Designing a Minibinder for a DUF3022 Protein

The target is a DUF3022 domain-containing protein from Burkholderiaceae.

Target sequence: MPRARRPPRAGSGRAMTLPTDLPQRLVEIEHLLSDCFASPSTTVLHVDDSSGRLTIQVSWVAARAASSLLEARCALNLVFEPNVLRRYGRLDAAARARVRERLAALARQTVDAARPVEGGEADACNATLPVTDALLDDALRGG

Starting binder sequence: MNISYGINIYQYPSRKYGGEIRYLAMVIKYDGDKEKIVYNYSDITEDELLIVVDEHLKRFKEEQ

The two are predicted to dock like this:
Amino acid sequence: MPRARRPPRAGSGRAMTLPTDLPQRLVEIEHLLSDCFASPSTTVLHVDDSSGRLTIQVSWVAARAASSLLEARCALNLVFEPNVLRRYGRLDAAARARVRERLAALARQTVDAARPVEGGEADACNATLPVTDALLDDALRGG
Amino acid sequence: MNISYGINIYQYPSRKYGGEIRYLAMVIKYDGDKEKIVYNYSDITEDELLIVVDEHLKRFKEEQ
Repeated sequence: MPRARRPPRAGSGRAMTLPTDLPQRLVEIEHLLSDCFASPSTTVLHVDDSSGRLTIQVSWVAARAASSLLEARCALNLVFEPNVLRRYGRLDAAARARVRERLAALARQTVDAARPVEGGEADACNATLPVTDALLDDALRGG
Repeated sequence: MNISYGINIYQYPSRKYGGEIRYLAMVIKYDGDKEKIVYNYSDITEDELLIVVDEHLKRFKEEQ
């Protein structure tokens, strides 16, 4: 007599489990950034601030000569509005891919635009890209 | 006109270092309503963080 394994009652385990895939969604974006700025020194990390805003950072050592013991790095910070990562995670795979394509384009543009001439080699190149509902809306418009 | 500096510090378990506690320190320049990250230190230790803070506090004082 076969005894089928039953999942928990609907609405209690399954739906909550799907929204808790945020670590996998975060890793997707980390991998995207790692690919965009690939180098031997590239590092990706994420932190939350005290307000609960998520920052995903990719950083690398600029190809320049002198460095101190604590050489500053070039970095791009993706700063997420509240709930934007969760909204991204609820998209289907095709929609998530379109958002990532837009993010990659914006990430490159943001870093290129942030290379100031003043301060030259003394300043580390750093950039911030707000990841907002508007960014997601724009990416999903199919444009 | 209103130039000031800050250091944003985050503590996290680093995946690169097997969950060891590491720090992200960002030195921010505030120019009126504008802010800009002027230095970024990722995956540094607590001892390295103390060095970063001491170094930049000296710089902030000198720019006053």

Nothing here is measured: all structures and outcomes are computed predictions.

Problem 1. The starting binder is the first template, meaning the best design so far, on which each edit is made and judged. What is the verdict on Lys36 to Leu, in its third strand?

Solution. Neutral: predicted binding is essentially unchanged. Neither side chain keeps a steady contact with the target, so there seems little to gain or lose. The template keeps Lys36.

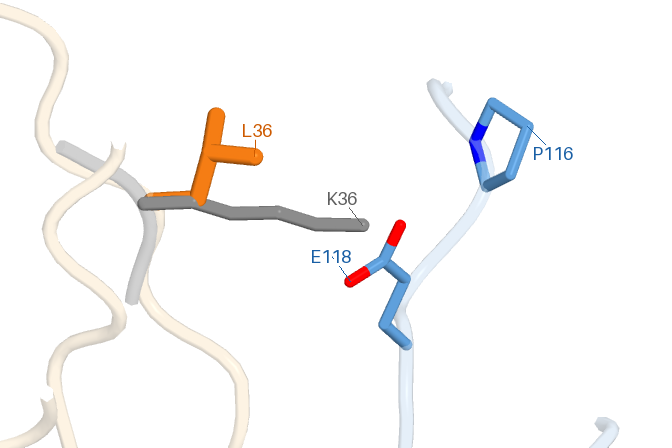
Lys36 to Leu, with the old side chain gray, the new one orange, and target Pro116 and Glu118 blue. Dashes in these pictures mark polar contacts in a single prediction; the discussion ignores those that don't recur across predictions.

Problem 2. Is the design with Glu48 to Lys, in the helix, a stronger binder?

Solution. Yes, it is predicted to be stronger. Glu48 rests against target Leu70, in a loop. Lysine keeps that contact and hydrogen bonds to the Leu70 backbone, and its positive charge probably suits neighbouring target Glu71 better. Elsewhere, binder Tyr39 meets target Ala122, and binder Asp43 gains a hydrogen bond to target Thr43. Lys48 enters the template.

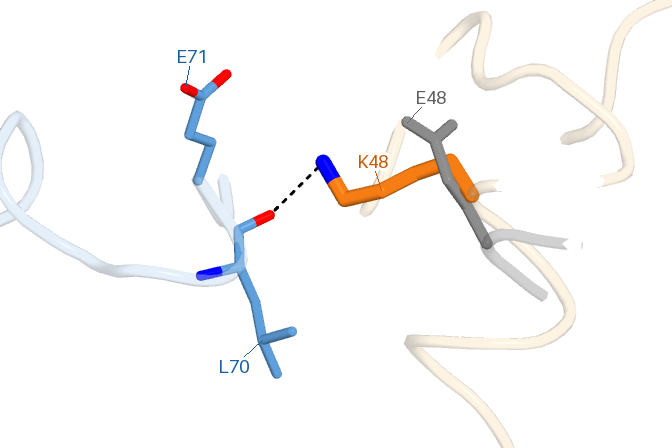
Glu48 to Lys, with target Leu70 and Glu71.

Problem 3. Can Tyr39 to Glu, in the third strand, be regarded as beneficial?

Solution. No, it is modelled as inconsequential. The ring's packing against target Ala122 gives way to glancing contacts with target Ala72 and Asn126, and binder Asp43 loses its bond to target Thr43. Neither lost interaction appears essential in this template, which keeps Tyr39.

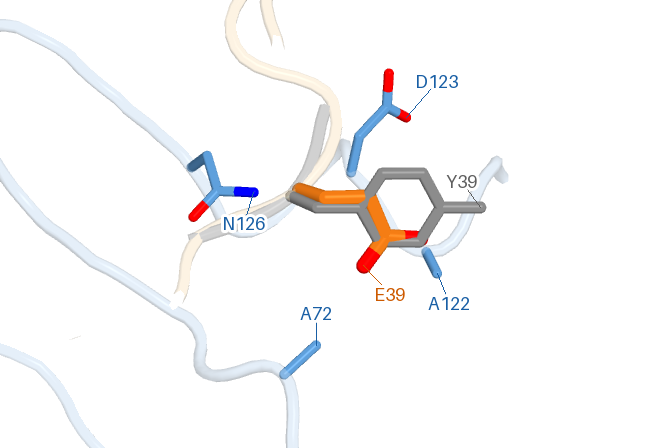
Tyr39 to Glu, with target Ala72, Ala122, Asp123 and Asn126.

Problem 4. Should we expect Leu24 to Trp, in the second strand, to boost binding?

Solution. No, expect a steep decline. Leucine lightly touches Leu45, Val47 and Gln57 on the target's strands, whereas the tryptophan design cannot be placed with confidence. The bulky indole may not fit against this surface. Leu24 stays.

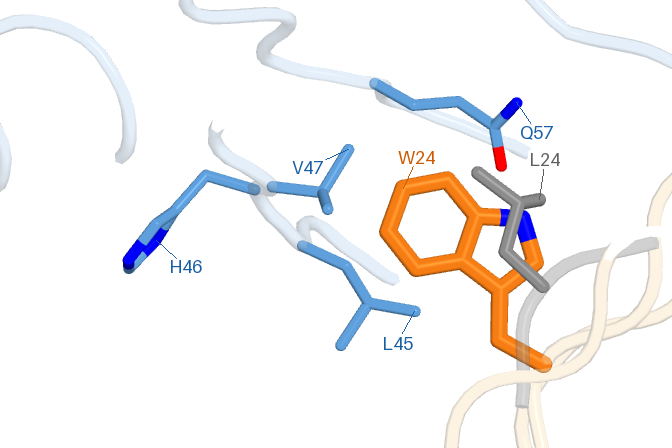
Leu24 to Trp, with target Leu45, His46, Val47 and Gln57.

Problem 5. What is the verdict on Ser42 to Glu, in the third strand?

Solution. Unfavourable, with far weaker predicted binding. Serine hydrogen bonds to target Gln57 and Ser59, and with glutamate no reliable complex emerges. A longer, charged side chain probably cannot reproduce the close fit of a small hydroxyl. Ser42 stays.

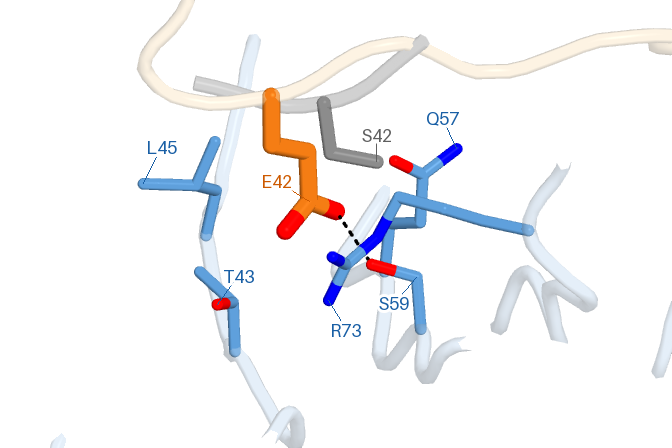
Ser42 to Glu, with target Thr43, Leu45, Gln57, Ser59 and Arg73.

Problem 6. Does Met26 to Ala, in the second strand, make a stronger binder?

Solution. No, it is predicted to be much weaker. Methionine only grazes target Gln57 and Asn77, yet alanine leaves the binder's placement uncertain. Those light contacts hardly explain the loss, though methionine may fill space that supports the binder's fold. Met26 stays.

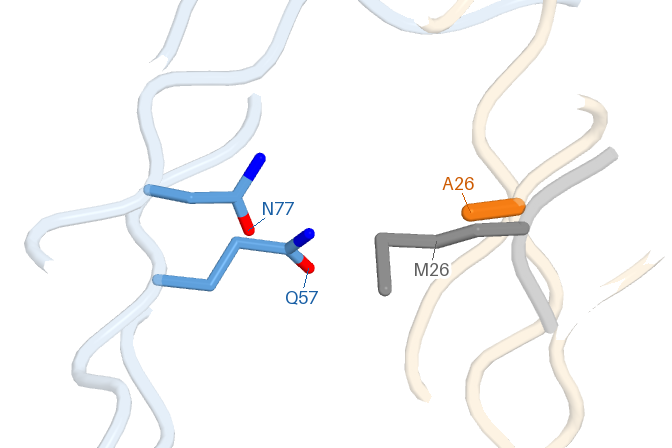
Met26 to Ala, with target Gln57 and Asn77.

Problem 7. Is Tyr41 to Val, in the third strand, beneficial for engaging the target?

Solution. No, it is computed to be highly detrimental. Tyrosine lies across target Leu70, Glu71 and Ala72, while the valine design has no dependable binding mode. Valine is probably too short to cover this loop as the ring does. Tyr41 stays.

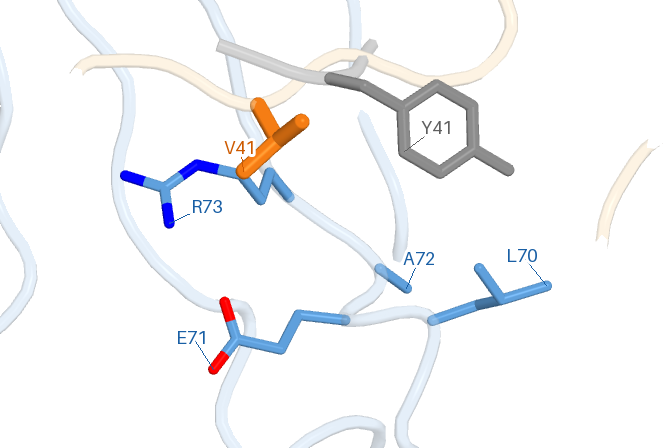
Tyr41 to Val, with target Leu70, Glu71, Ala72 and Arg73.

Problem 8. Should we expect a boost from Ile37 to Ser, in the third strand?

Solution. No, expect little change. Serine gives up isoleucine's packing against target Asn126, and binder Asp43 loses its bond to target Thr43. However, binder Val38 now leans on that asparagine and binder Asn40 hydrogen bonds to it, which may compensate. The template keeps Ile37.

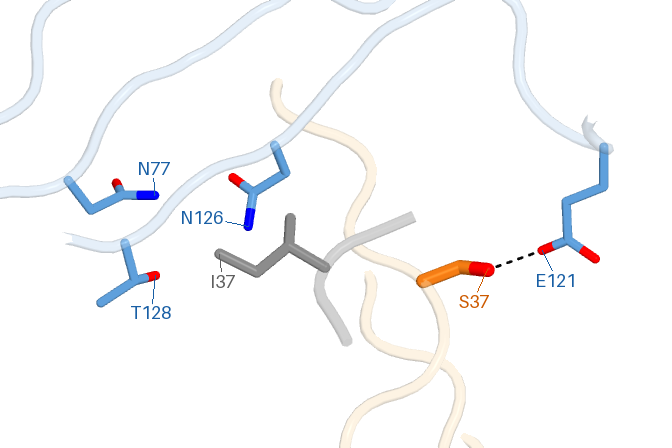
Ile37 to Ser, with target Asn77, Glu121, Asn126 and Thr128.

Problem 9. What is the verdict on Tyr12 to Arg, in the first strand?

Solution. Unfavourable, with weaker modelled binding. Tyrosine covers target Leu45 and Val47, whereas arginine only brushes them and His46 between them. The bond from binder Asp43 to target Thr43 also goes. This hydrophobic patch likely prefers a ring to a charge. Tyr12 stays.

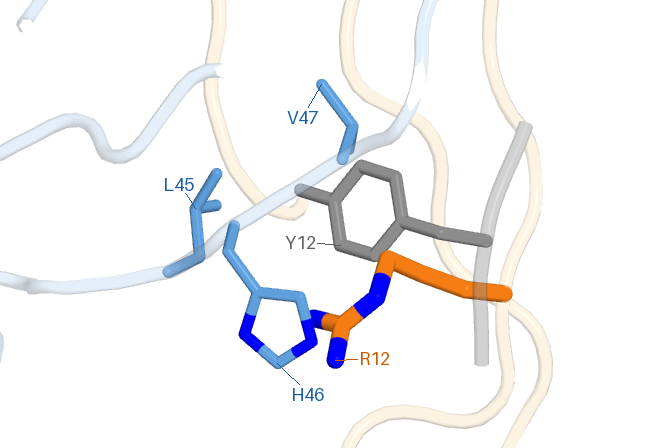
Tyr12 to Arg, with target Leu45, His46 and Val47.

Problem 10. Is the design with Glu63 to Leu, near the end of the helix, a stronger binder?

Solution. Yes, the prediction is for stronger binding. Neither residue steadily touches the target, so the effect seems indirect, perhaps through how the helix settles. Binder Tyr39 trades target Ala122 for Leu69 and Ala72, and binder Tyr41 gains a hydrogen bond to the backbone of target Leu69. Leu63 enters the template.

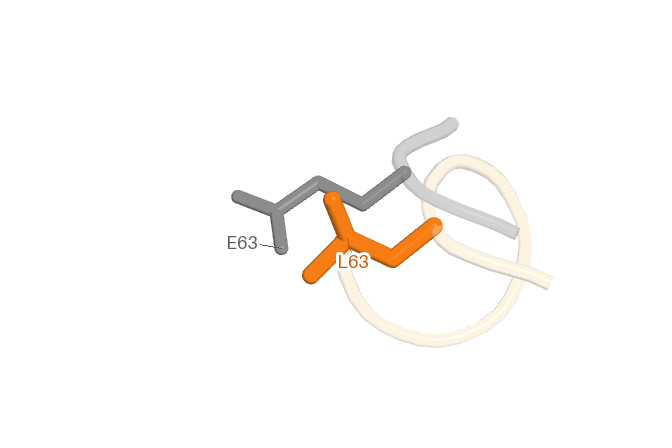
Glu63 to Leu, with no target residue close enough to draw.

Problem 11. Can Lys48 to Ile, in the helix, be regarded as beneficial?

Solution. No, it is predicted to be very detrimental. Lysine packs against target Leu70 and bonds to its backbone, while isoleucine, shorter and without an amino group, holds no lasting contact. Binder Tyr39 also leaves target Leu69 and Ala72, and binder Tyr41 loses its bond to Leu69. This suggests that Lys48 helps secure the whole loop, and it stays.

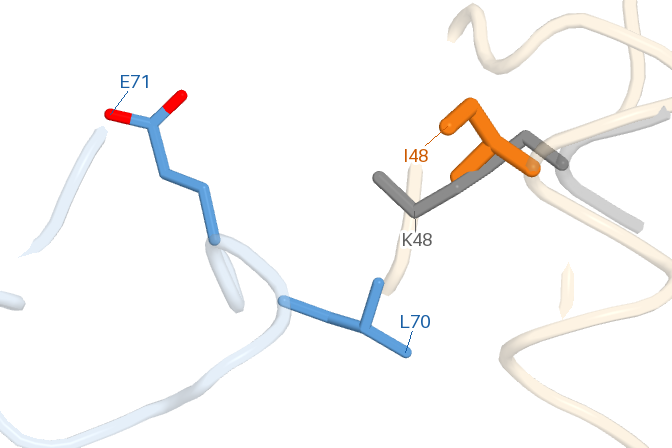
Lys48 to Ile, with target Leu70 and Glu71.

Problem 12. Should we expect Asp43 to His, in the third strand, to boost binding?

Solution. No, expect a large decline. In this template aspartate just reaches target Thr43 and Leu45. With histidine the binder docks differently, the ring lying against target Leu69 and Leu70 with a hydrogen bond to the Leu69 backbone. These new contacts apparently cannot repay the loss of the old arrangement. Asp43 stays.

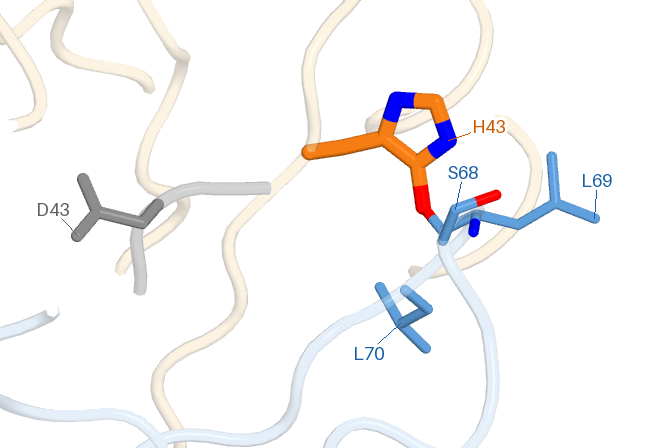
Asp43 to His, with the old binder laid onto the new pose beside target Ser68, Leu69 and Leu70.

Problem 13. What is the verdict on Tyr39 to Ile, in the third strand?

Solution. Unfavourable: computed binding is far weaker. Tyrosine now sits against target Leu69 and Ala72, whereas isoleucine only skims target Ala72 and Asn126. Binder Tyr41 and Arg59 both lose their hold on target Leu69. Glutamate is tolerated here in an earlier template, where the ring does not pack against Leu69, so the ring's value may depend on that contact. Tyr39 stays.

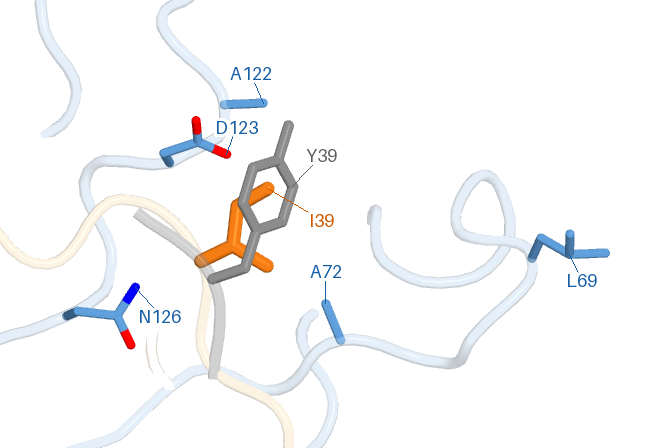
Tyr39 to Ile, with target Leu69, Ala72, Ala122, Asp123 and Asn126.

Problem 14. Does Val52 to His, in the helix, make a stronger binder?

Solution. No, it is modelled as much weaker. Histidine makes fuller contact with target Leu70 than valine's light touch, but binder Tyr39 leaves target Leu69, and binder Tyr41 and Lys48 lose their hydrogen bonds to the loop's backbone. The larger, more polar side chain may push the loop out of place. Val52 stays.

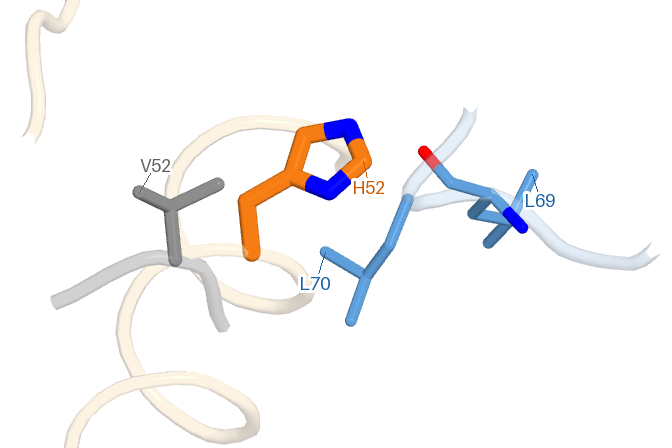
Val52 to His, with target Leu69 and Leu70.

Problem 15. Is Asp43 to Glu, in the third strand, beneficial for engaging the target?

Solution. No, its predicted effect is inconsequential. Glutamate keeps the charge and reaches further, turning faint contacts with target Thr43 and Leu45 into packing, while binder Lys16 gains a hydrogen bond to that threonine. The contacts do not explain why no benefit follows. The template keeps Asp43.

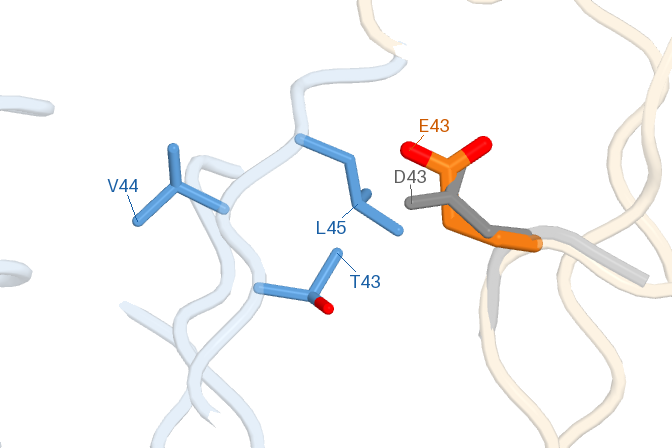
Asp43 to Glu, with target Thr43, Val44 and Leu45.

Problem 16. Should we expect a boost from Val52 to Lys, in the helix?

Solution. No, expect a sharp decline. Valine sits at the edge of target Leu70, and lysine yields no trustworthy complex. As with histidine, a larger, polar side chain seems unsuited to the space beside this leucine. Val52 stays.

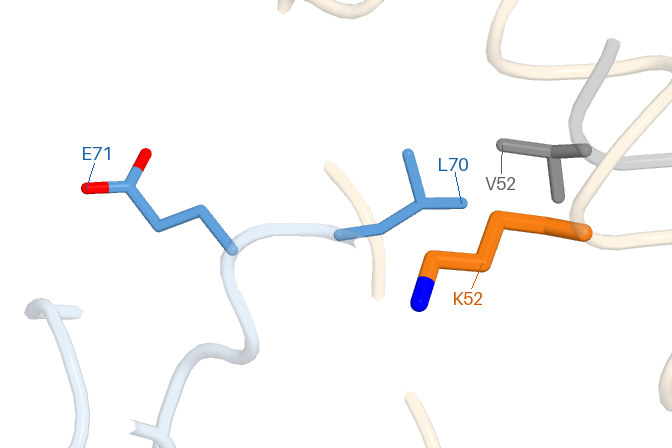
Val52 to Lys, with target Leu70 and Glu71.

Problem 17. What is the verdict on Val38 to Leu, in the third strand?

Solution. Favourable: predicted binding improves. Valine presses against target Asp123, while the longer leucine spreads light contacts over target Ala122, Asp123 and Asn126. These alone do not account for the gain. Leu38 enters the template.

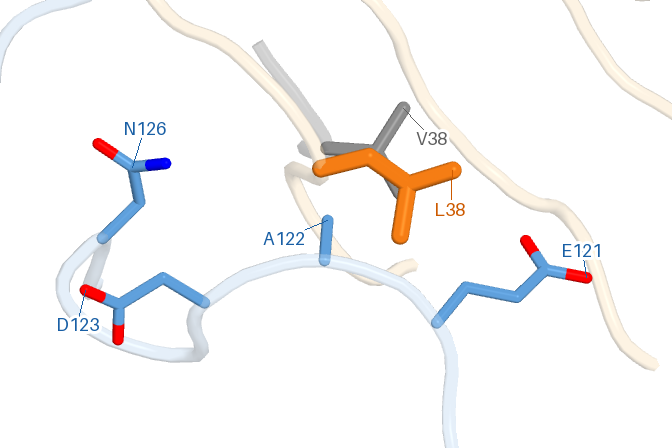
Val38 to Leu, with target Glu121, Ala122, Asp123 and Asn126.

The best design combines Glu48 to Lys, Glu63 to Leu and Val38 to Leu. It is predicted to bind far better than the start, with a confidently modelled interface.

Final binder sequence: MNISYGINIYQYPSRKYGGEIRYLAMVIKYDGDKEKILYNYSDITEDKLLIVVDEHLKRFKELQ

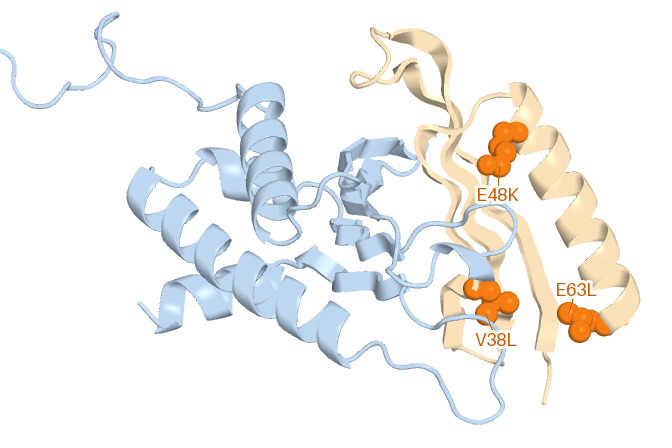
The final complex, with the target pale blue, the binder pale orange, and side chains that differ from the start as orange spheres.

The predictions favour a binder that grips the target loop from Leu69 to Ala72. Binder Tyr39 and Tyr41 supply broad rings, Tyr41 and Lys48 hydrogen bond to the loop's backbone, and in the final design Lys48 also forms a salt bridge with target Glu71. Binder Ile51, Val52, Glu55 and Arg59 border the loop's two leucines, with position 52 best kept small and nonpolar.

Against the target's strands, the predictions favour binder Tyr12 and a modestly sized Leu24, which join binder Tyr10 on target Val47. Binder Ser42 offers a small hydroxyl to target Gln57 and Ser59, while binder Asn40, never edited, bonds to Gln57 and pairs backbones with target Arg73. Also favoured in the binder are methionine at 26, either acidic residue at 43, and leucines at 38 and 63, though direct contacts explain little of this.

The models argue against added bulk at binder positions 24, 42 and 52, arginine at 12, alanine at 26, histidine at 43, and short branched side chains at 39, 41 and 48. Above all, they disfavour gaining a local contact at the cost of the hydrogen bonds to the target loop.